Client: What is the target?

Consultant: It is a STAS/SEC14 domain-containing protein from Cytophagales, possibly just one domain of it.

Client: The target sequence is: MEYVYKNKFLQVTYDADRKLMINTWLPECKYMTDTDYKAQMMEYAERVEKYRPDVSMADAINFLYTITPEIQDWTNSEFMPRFIGAGVKKQAFLVSKDLFSQVSVEQTMNEEQNIKAFQFRYFKSREEALGWLTNS

My starting design, a 93-residue minibinder, is: MSKNLTPKELLEEFKEMKRIVEGAKKYAETGSPGAPYSILALLGVLRLAREYGEKYLKLIREIFKEKGLTPKELREKLEAYIDKAIEELEKEV

A model of the two together, with the target as the first chain:
């Protein structure tokens, strides 16, 4: 596993054996502007396109930035097409127990004739997230 | 350490929470590419609710603690409560 991007807001590591890319949000991300957030997401998209991982984890335990509706629109139009287009099949979100103790979420995006299946899921345990990501 | 908000300030926070929930519904319910981040956006509502110690915000925290909610049920409960809180707060400003 190696760092492929690293700054005060976000660290990205790639594990070639598992074809797993992890983006890890740092506490300083609380102070990101929307421009900062977009920059981090674009850096992640570039690494996803370069390394083409099968699976991705967002370690969002320290993700203290608030995603506004405008950022949701941007993520949908500018980030997600690159992320899915690079071939990522599963995305785990690791979240703090303190923030999200009882909600279990599993969602498969509906497959259209020209859209490939993509799954995402939330976890409160890194071990469970890794198990799900590596289970074919 | 809770912040104290005036009724007007609290109303503006609830209006922002409403916008966040509406955005999350838009992407989750239409099956759009942005749907994976809709739950992460909803955690922003919880973070805002924890930042302020107001009793109105305690009920939001309790909704996030409920067992067995689907993502759709979570959004619906948040929306219903946020709408009610806005309605009540508008009478105070």
């Amino acid at each position: 596993m190696e760092y492929v991007y690293k700054n005060k807001f976000l660290q990205v590591t790639y594990d070639a054996d598992r074809k797993l890319m992890i983006n890890t949000w740092l506490p300083e991300c609380k102070y990101m502007t929307d421009t900062d957030y977009k920059a981090q997401m674009m850096e992640y998209a570039e690494r996803v396109e370069k390394y083409r991982p099968d699976v991705s984890m967002a370690d969002a335990i320290n993700f203290l930035y608030t995603i506004t509706p405008e950022i949701q629109d941007w993520t949908n139009s500018e980030f997600m097409p690159r992320f899915i287009g690079a071939g990522v099949k599963k995305q785990a979100f690791l979240v703090s127990k303190d923030l999200f103790s009882q909600v279990s979420v599993e969602q498969t995006m509906n497959e259209e004739q020209n859209i490939k299946a993509f799954q995402f899921r939330y976890f409160k345990s890194r071990e469970e997230a890794l198990g799900w990501l590596t289970n074919s | 350490m809770s912040k104290n908000l005036t009724p007007k300030e609290l109303l503006e926070e609830f209006k922002e929470m409403k916008r966040i929930v509406e955005g999350a519904k838009k992407y989750a319910e239409t099956g759009s590419p942005g749907a994976p981040y809709s739950i992460l956006a909803l955690l922003g509502v919880l973070r805002l609710a924890r930042e302020y110690g107001e009793k109105y915000l305690k009920l939001i925290r309790e909704i996030f603690k409920e067992k067995g909610l689907t993502p759709k049920e979570l959004r619906e409960k948040l929306e219903a409560y946020i709408d009610k809180a806005i309605e009540e707060l508008e009478k105070e400003v």

Where does it sit?

Consultant: Its first two helices and their connecting loop cover the target's stretch from F63 to M80 and nearby strand residues, including F93, F120 and Y122. All structures and binding effects here are computed, and none has been tested experimentally. Each swap is made in the binder and compared with the parent, the best design so far.

Client: R47, in helix 2, hydrogen-bonds to target T66 and the L64 backbone, and lies against L64. Is binding impaired by R47K?

Consultant: Yes, predicted binding is impaired. Lysine keeps only the backbone bond. Arginine's broad, branched tip probably bridges both residues in a way a single amino group cannot.

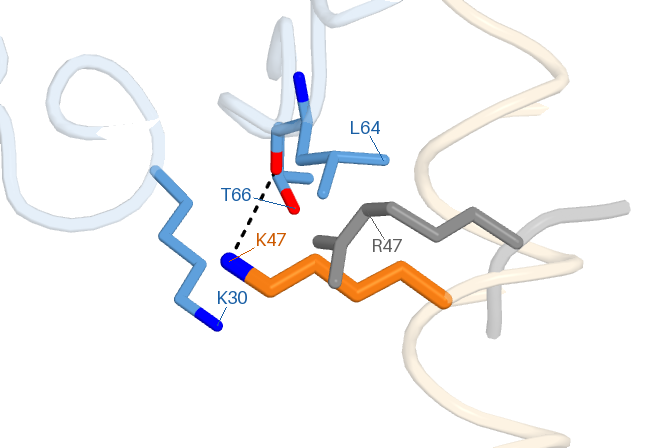
R47K near target L64 and T66, with the old side chain gray, the new one orange and target residues blue. The close-ups each come from a single predicted structure, whose polar contacts are dashed; some don't hold up in repeat predictions, and the text doesn't count them.

Client: Y27, in helix 1, rests on target Q72, D73 and N76 and hydrogen-bonds to D73. Does Y27I gain or lose affinity?

Consultant: It loses affinity in the model. Isoleucine reaches only Q72, and new contacts elsewhere don't compensate. This polar patch seems to suit tyrosine's long ring and hydroxyl.

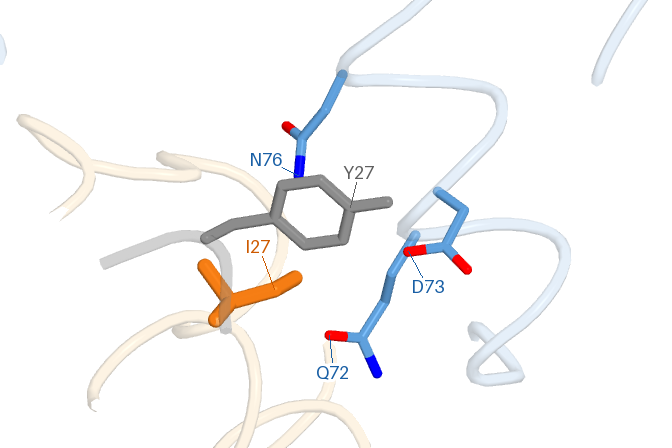
Y27I with target Q72, D73 and N76.

Client: G23, also in helix 1, only grazes target Q72. Is G23F a stronger or weaker binder?

Consultant: Stronger, by prediction, so it becomes the parent. The ring contacts target P69, Q72 and D73, although binder A24 and S32 lose hydrogen bonds. It likely fills space that glycine leaves empty, and may steady the helix.

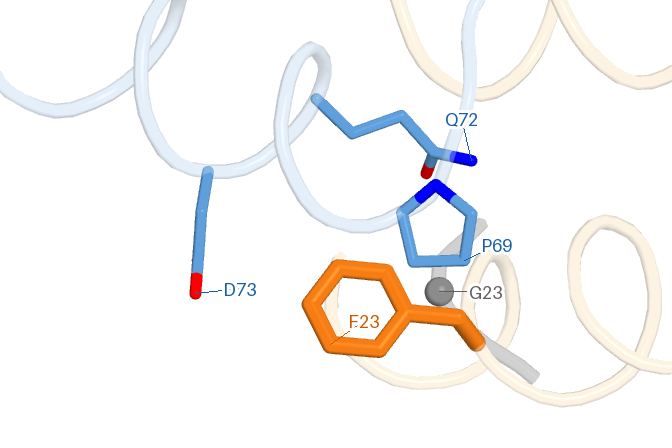
G23F with target P69, Q72 and D73.

Client: L48, in helix 2, just brushes target T66. Any binding penalty from L48I?

Consultant: Yes, a predicted penalty. Isoleucine makes no lasting target contact, and packing changes along helix 2. Branching next to the backbone may disturb the helix, but the contacts give no clear explanation.

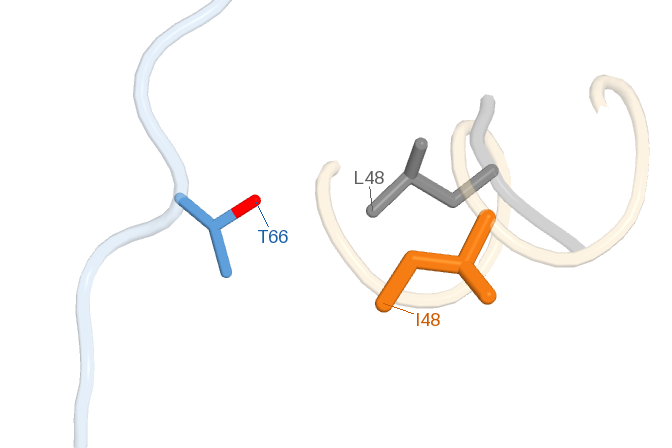
L48I with target T66.

Client: R19, in helix 1, leans on target P69 and forms a salt bridge with E70. How do you rate R19E?

Consultant: Very harmful, the prediction says. Glutamate hardly reaches P69, and the salt bridge disappears. Putting a negative charge near E70 probably turns attraction into repulsion.

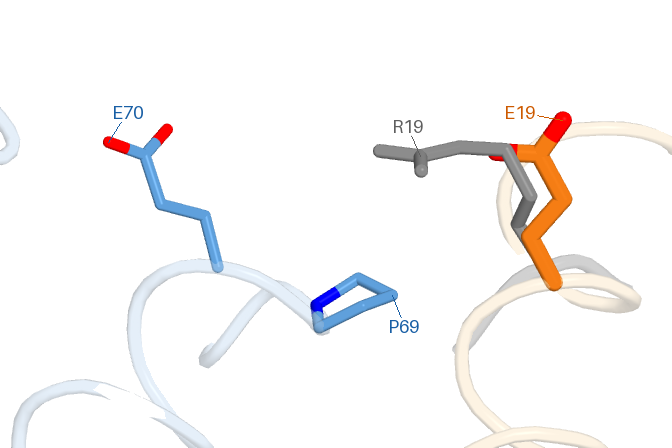
R19E with target P69 and E70.

Client: L74, in helix 3, sits against target V103. Should I prioritize L74R?

Consultant: There's no particular reason to; expected binding is about unchanged, and the parent stays. The pose shifts, with arginine touching target T108 and hydrogen-bonding to the Q107 backbone. These contacts may offset the lost packing.

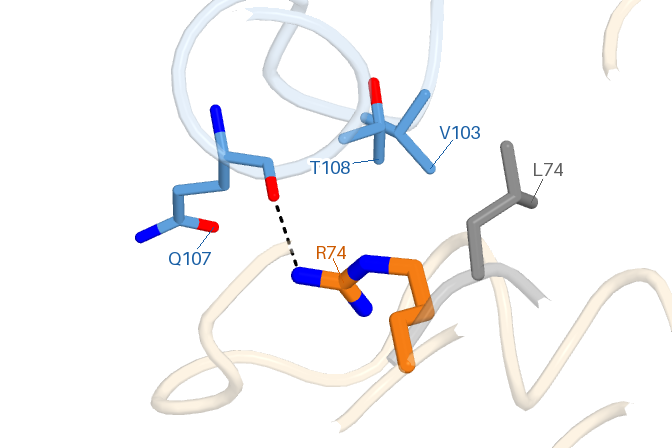
L74R with target V103, Q107 and T108.

Client: Does L74K, replacing that same leucine against target V103, impair binding?

Consultant: Yes, severely in the model. Lysine finds no stable partner. Both positive residues give up V103, but only arginine makes replacement contacts, which may explain the difference.

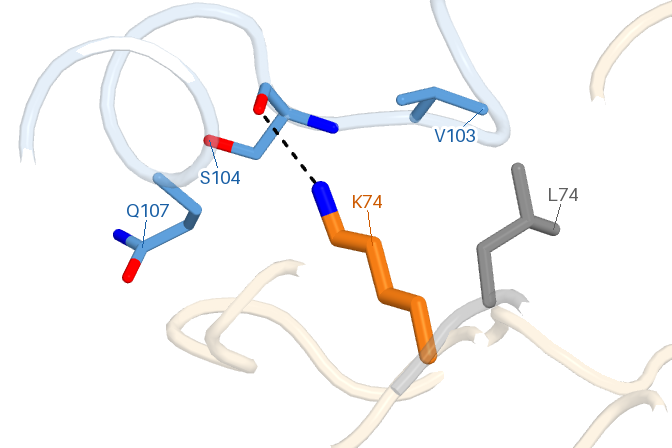
L74K with target V103, S104 and Q107.

Client: A41, in helix 2, nestles against target I67 and Q72. Does A41G gain or lose affinity?

Consultant: It loses a great deal of predicted affinity. Glycine scarcely touches either residue. Removing the methyl group probably leaves a gap and loosens the helix.

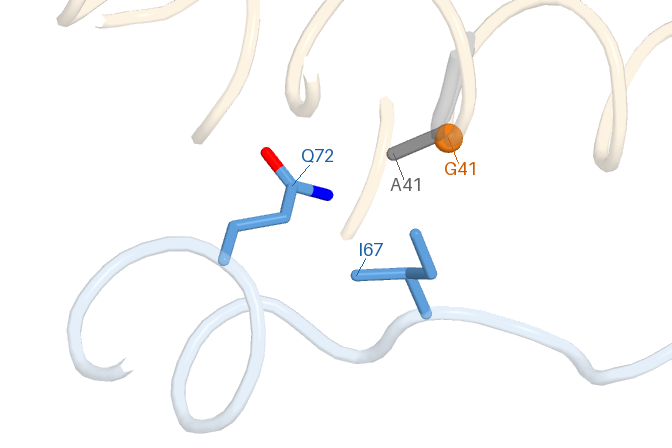
A41G with target I67 and Q72.

Client: L43, in the same helix, contacts target Y122 in this parent. Is L43P stronger or weaker?

Consultant: Far weaker, as computed, with no reliable bound arrangement. Proline in mid-helix cannot donate a backbone hydrogen bond, so it likely distorts the main binding helix.

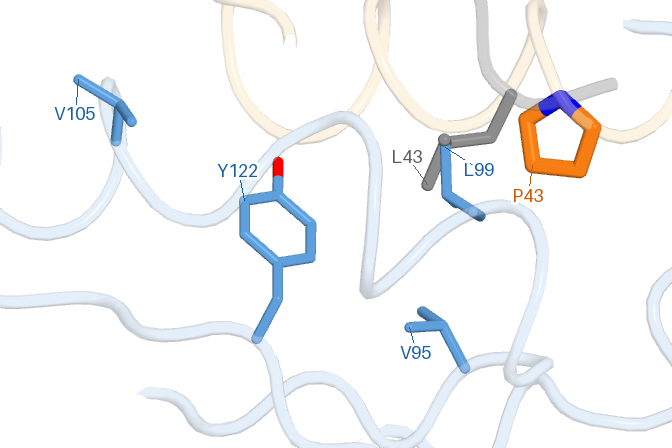
L43P with target V95, L99, V105 and Y122.

Client: P36, at the start of helix 2, lies on target F93 and F120, and its backbone hydrogen-bonds to Y122. Any penalty from P36W?

Consultant: Yes, a large predicted one. Tryptophan keeps the backbone bond and touches target M80, F118 and F120, but leaves F93. Compact proline probably fits this aromatic surface better while helping the helix begin.

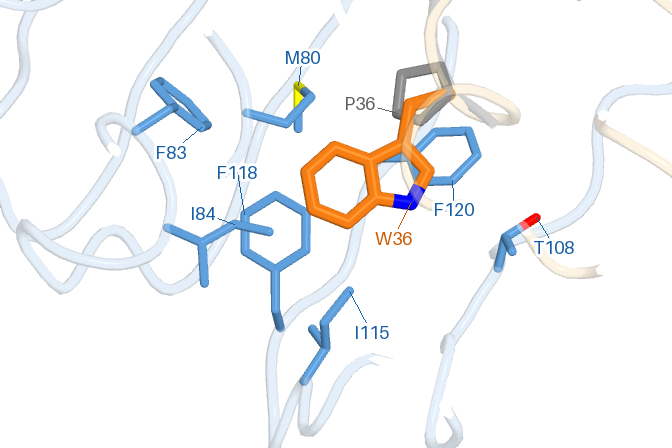
P36W with target M80, F118 and F120.

Client: P33, in the loop before helix 2, touches target I84. What is your rating of P33D?

Consultant: Most likely very harmful; the model cannot place this mutant with confidence. Aspartate may loosen the loop, and its charge is a poor match for a hydrophobic neighbor.

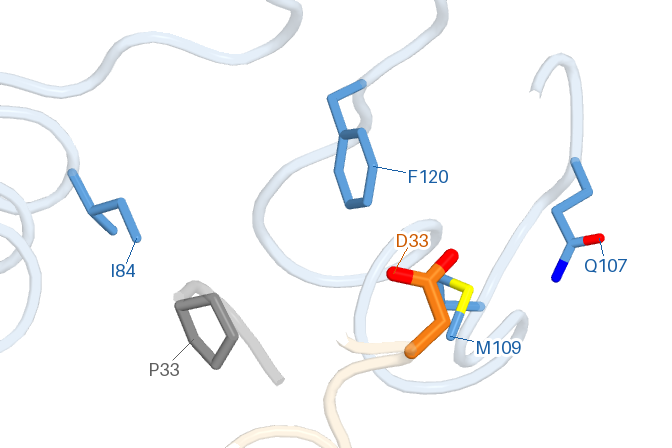
P33D laid onto the parent's pose, with target I84, M109 and F120.

Client: The binder's Y37, in helix 2, is surrounded by target M41, T75, F79, M80 and F93. Should Y37E be a priority?

Consultant: No, deprioritize it; predicted binding falls sharply, and no convincing pose emerges. Glutamate would remove the ring from a largely hydrophobic pocket and bury a charge there, both probably costly.

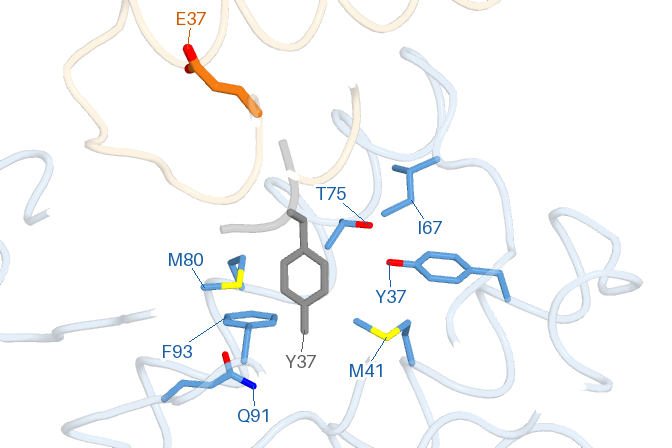
Y37E laid onto the parent's pose, with target M41, T75, M80 and F93.

Client: F23 covers target P69, Q72 and D73. Does F23I impair binding?

Consultant: Not at all; predicted binding is enhanced, and this mutant is the new parent. Isoleucine keeps P69 and Q72 but releases D73. Binder I20 gains contact with P69, and the backbones of I20 and A24 now hydrogen-bond to Q72. A smaller hydrophobic group seems to fill the gap while letting helix 1 settle closer.

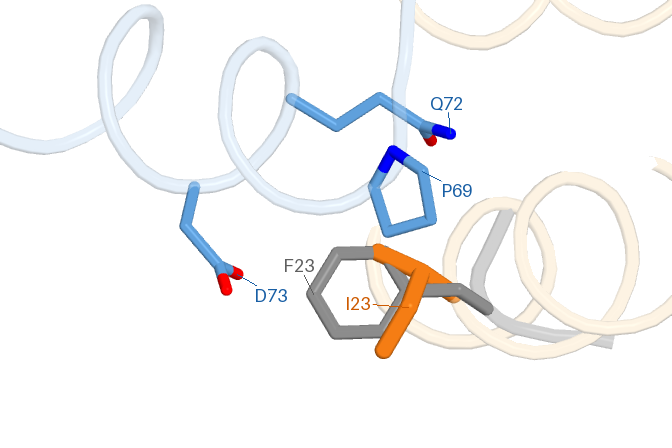
F23I with target P69, Q72 and D73.

Client: P36 still rests on target F93 and F120, with its backbone bond to Y122. Does P36K gain or lose affinity?

Consultant: It loses heavily in the prediction, and its placement is uncertain. Like tryptophan, lysine is probably too large here, and it also brings charge to an aromatic surface.

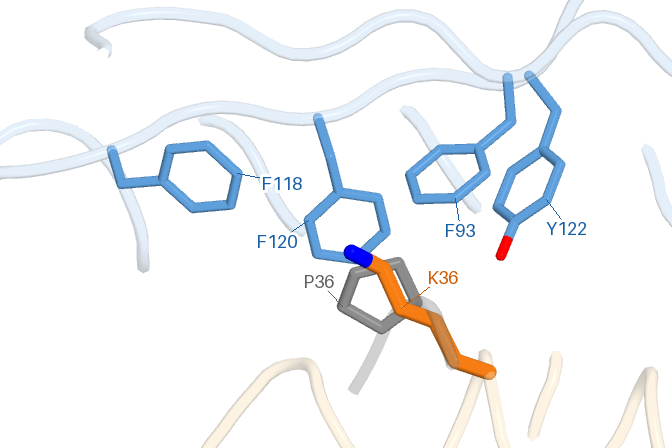
P36K laid onto the parent's pose, with target F93, F118, F120 and Y122.

Client: A24, in helix 1, meets target Q72 through a backbone hydrogen bond. Is A24V stronger or weaker?

Consultant: Much weaker, according to the model. Valine holds no consistent target contact, and binder I20 loses its hold on P69 and Q72. The extra bulk probably prevents the helix's close approach.

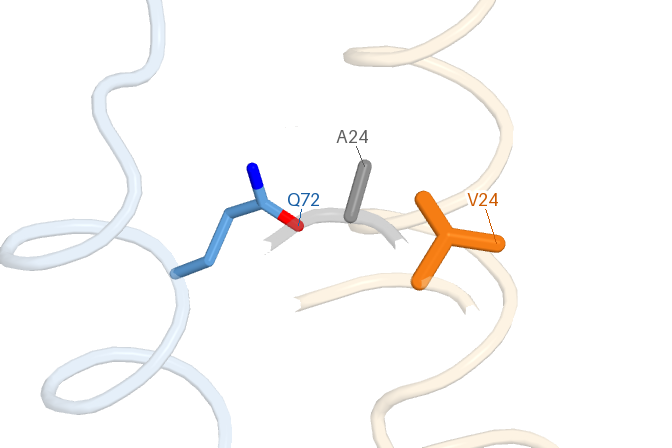
A24V with target Q72.

Client: S32, in the loop, has only a glancing contact with target N76. Does S32G carry a penalty?

Consultant: Yes, a heavy one is predicted. Glycine merely skims target F120, while binder P33 leaves M80 and G34 loses its backbone bond to N76. Serine may matter chiefly by shaping the loop for its neighbors.

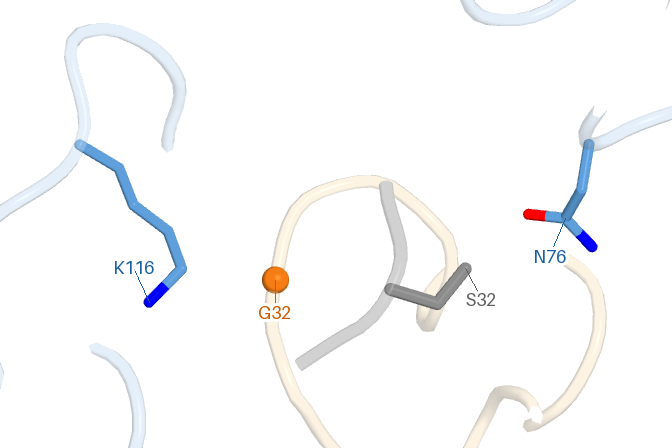
S32G with target N76 and K116.

Client: I20, in helix 1, lies against target T68 and P69, with its backbone bonded to Q72. How would you rate I20M?

Consultant: Very harmful, on the computed evidence. Methionine keeps those contacts and adds target T66, yet binder Y37 loses I67 and its hydrogen bond to Q91. The longer chain may nudge helix 2 out of place, though the local contacts don't explain the drop.

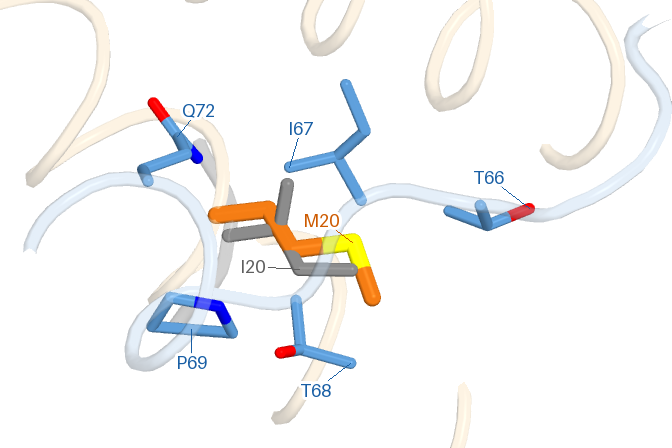
I20M with target T66, T68, P69 and Q72.

Client: In this parent, P33 rests on target M80. Should I prioritize P33K?

Consultant: No; expected binding falls steeply. Lysine makes no persistent contact, and binder G34, A35 and Y37 each lose an interaction. Since both charges fare badly here, proline's rigidity and nonpolar ring are probably what count.

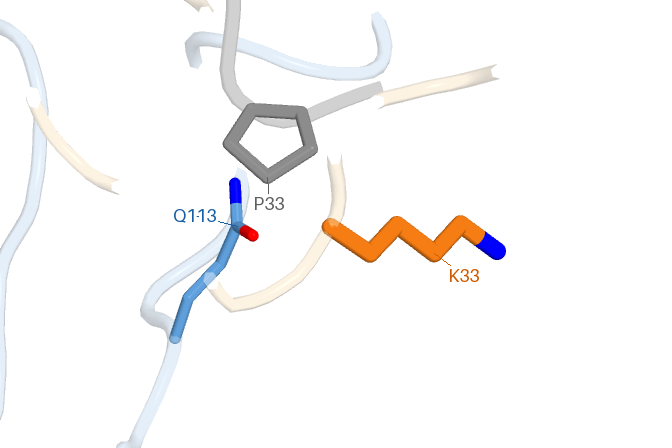
P33K near target Q113, with the parent laid onto the new pose.

Client: Which design is best overall?

Consultant: The one carrying just G23I, reached through phenylalanine. It is predicted to bind far better than the start, with a confidently modeled interface. Its sequence is: MSKNLTPKELLEEFKEMKRIVEIAKKYAETGSPGAPYSILALLGVLRLAREYGEKYLKLIREIFKEKGLTPKELREKLEAYIDKAIEELEKEV

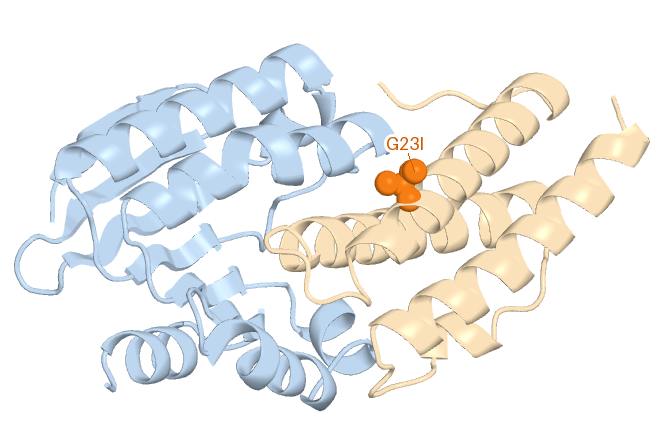
The final complex, with the target pale blue, the binder pale orange and the changed side chain, I23, as orange spheres.

Client: So what does this target want from a binder?

Consultant: The predictions favor a snug hydrophobic center on helix 2: an aromatic residue at binder position 37 in the pocket by target F79, M80 and F93, compact P36 and A41, and leucines at 43 and 48. Binder L40 also lies in this center, though no swap tests it.

On helix 1, they favor isoleucines at 20 and 23 against target P69, and small A24, which lets the backbone reach target Q72. Around the edge, they favor positive R19 opposite target E70, Y27 bonding to target D73, and R47 bridging target L64 and T66. Binder S32 and P33 appear to hold the loop in shape, while position 74 accepts leucine or arginine but not lysine.

They argue against charge at binder positions 33, 36 and 37, a negative residue at 19, extra bulk at 24 or 36, glycine at 32 or 41, and proline in the middle of helix 2.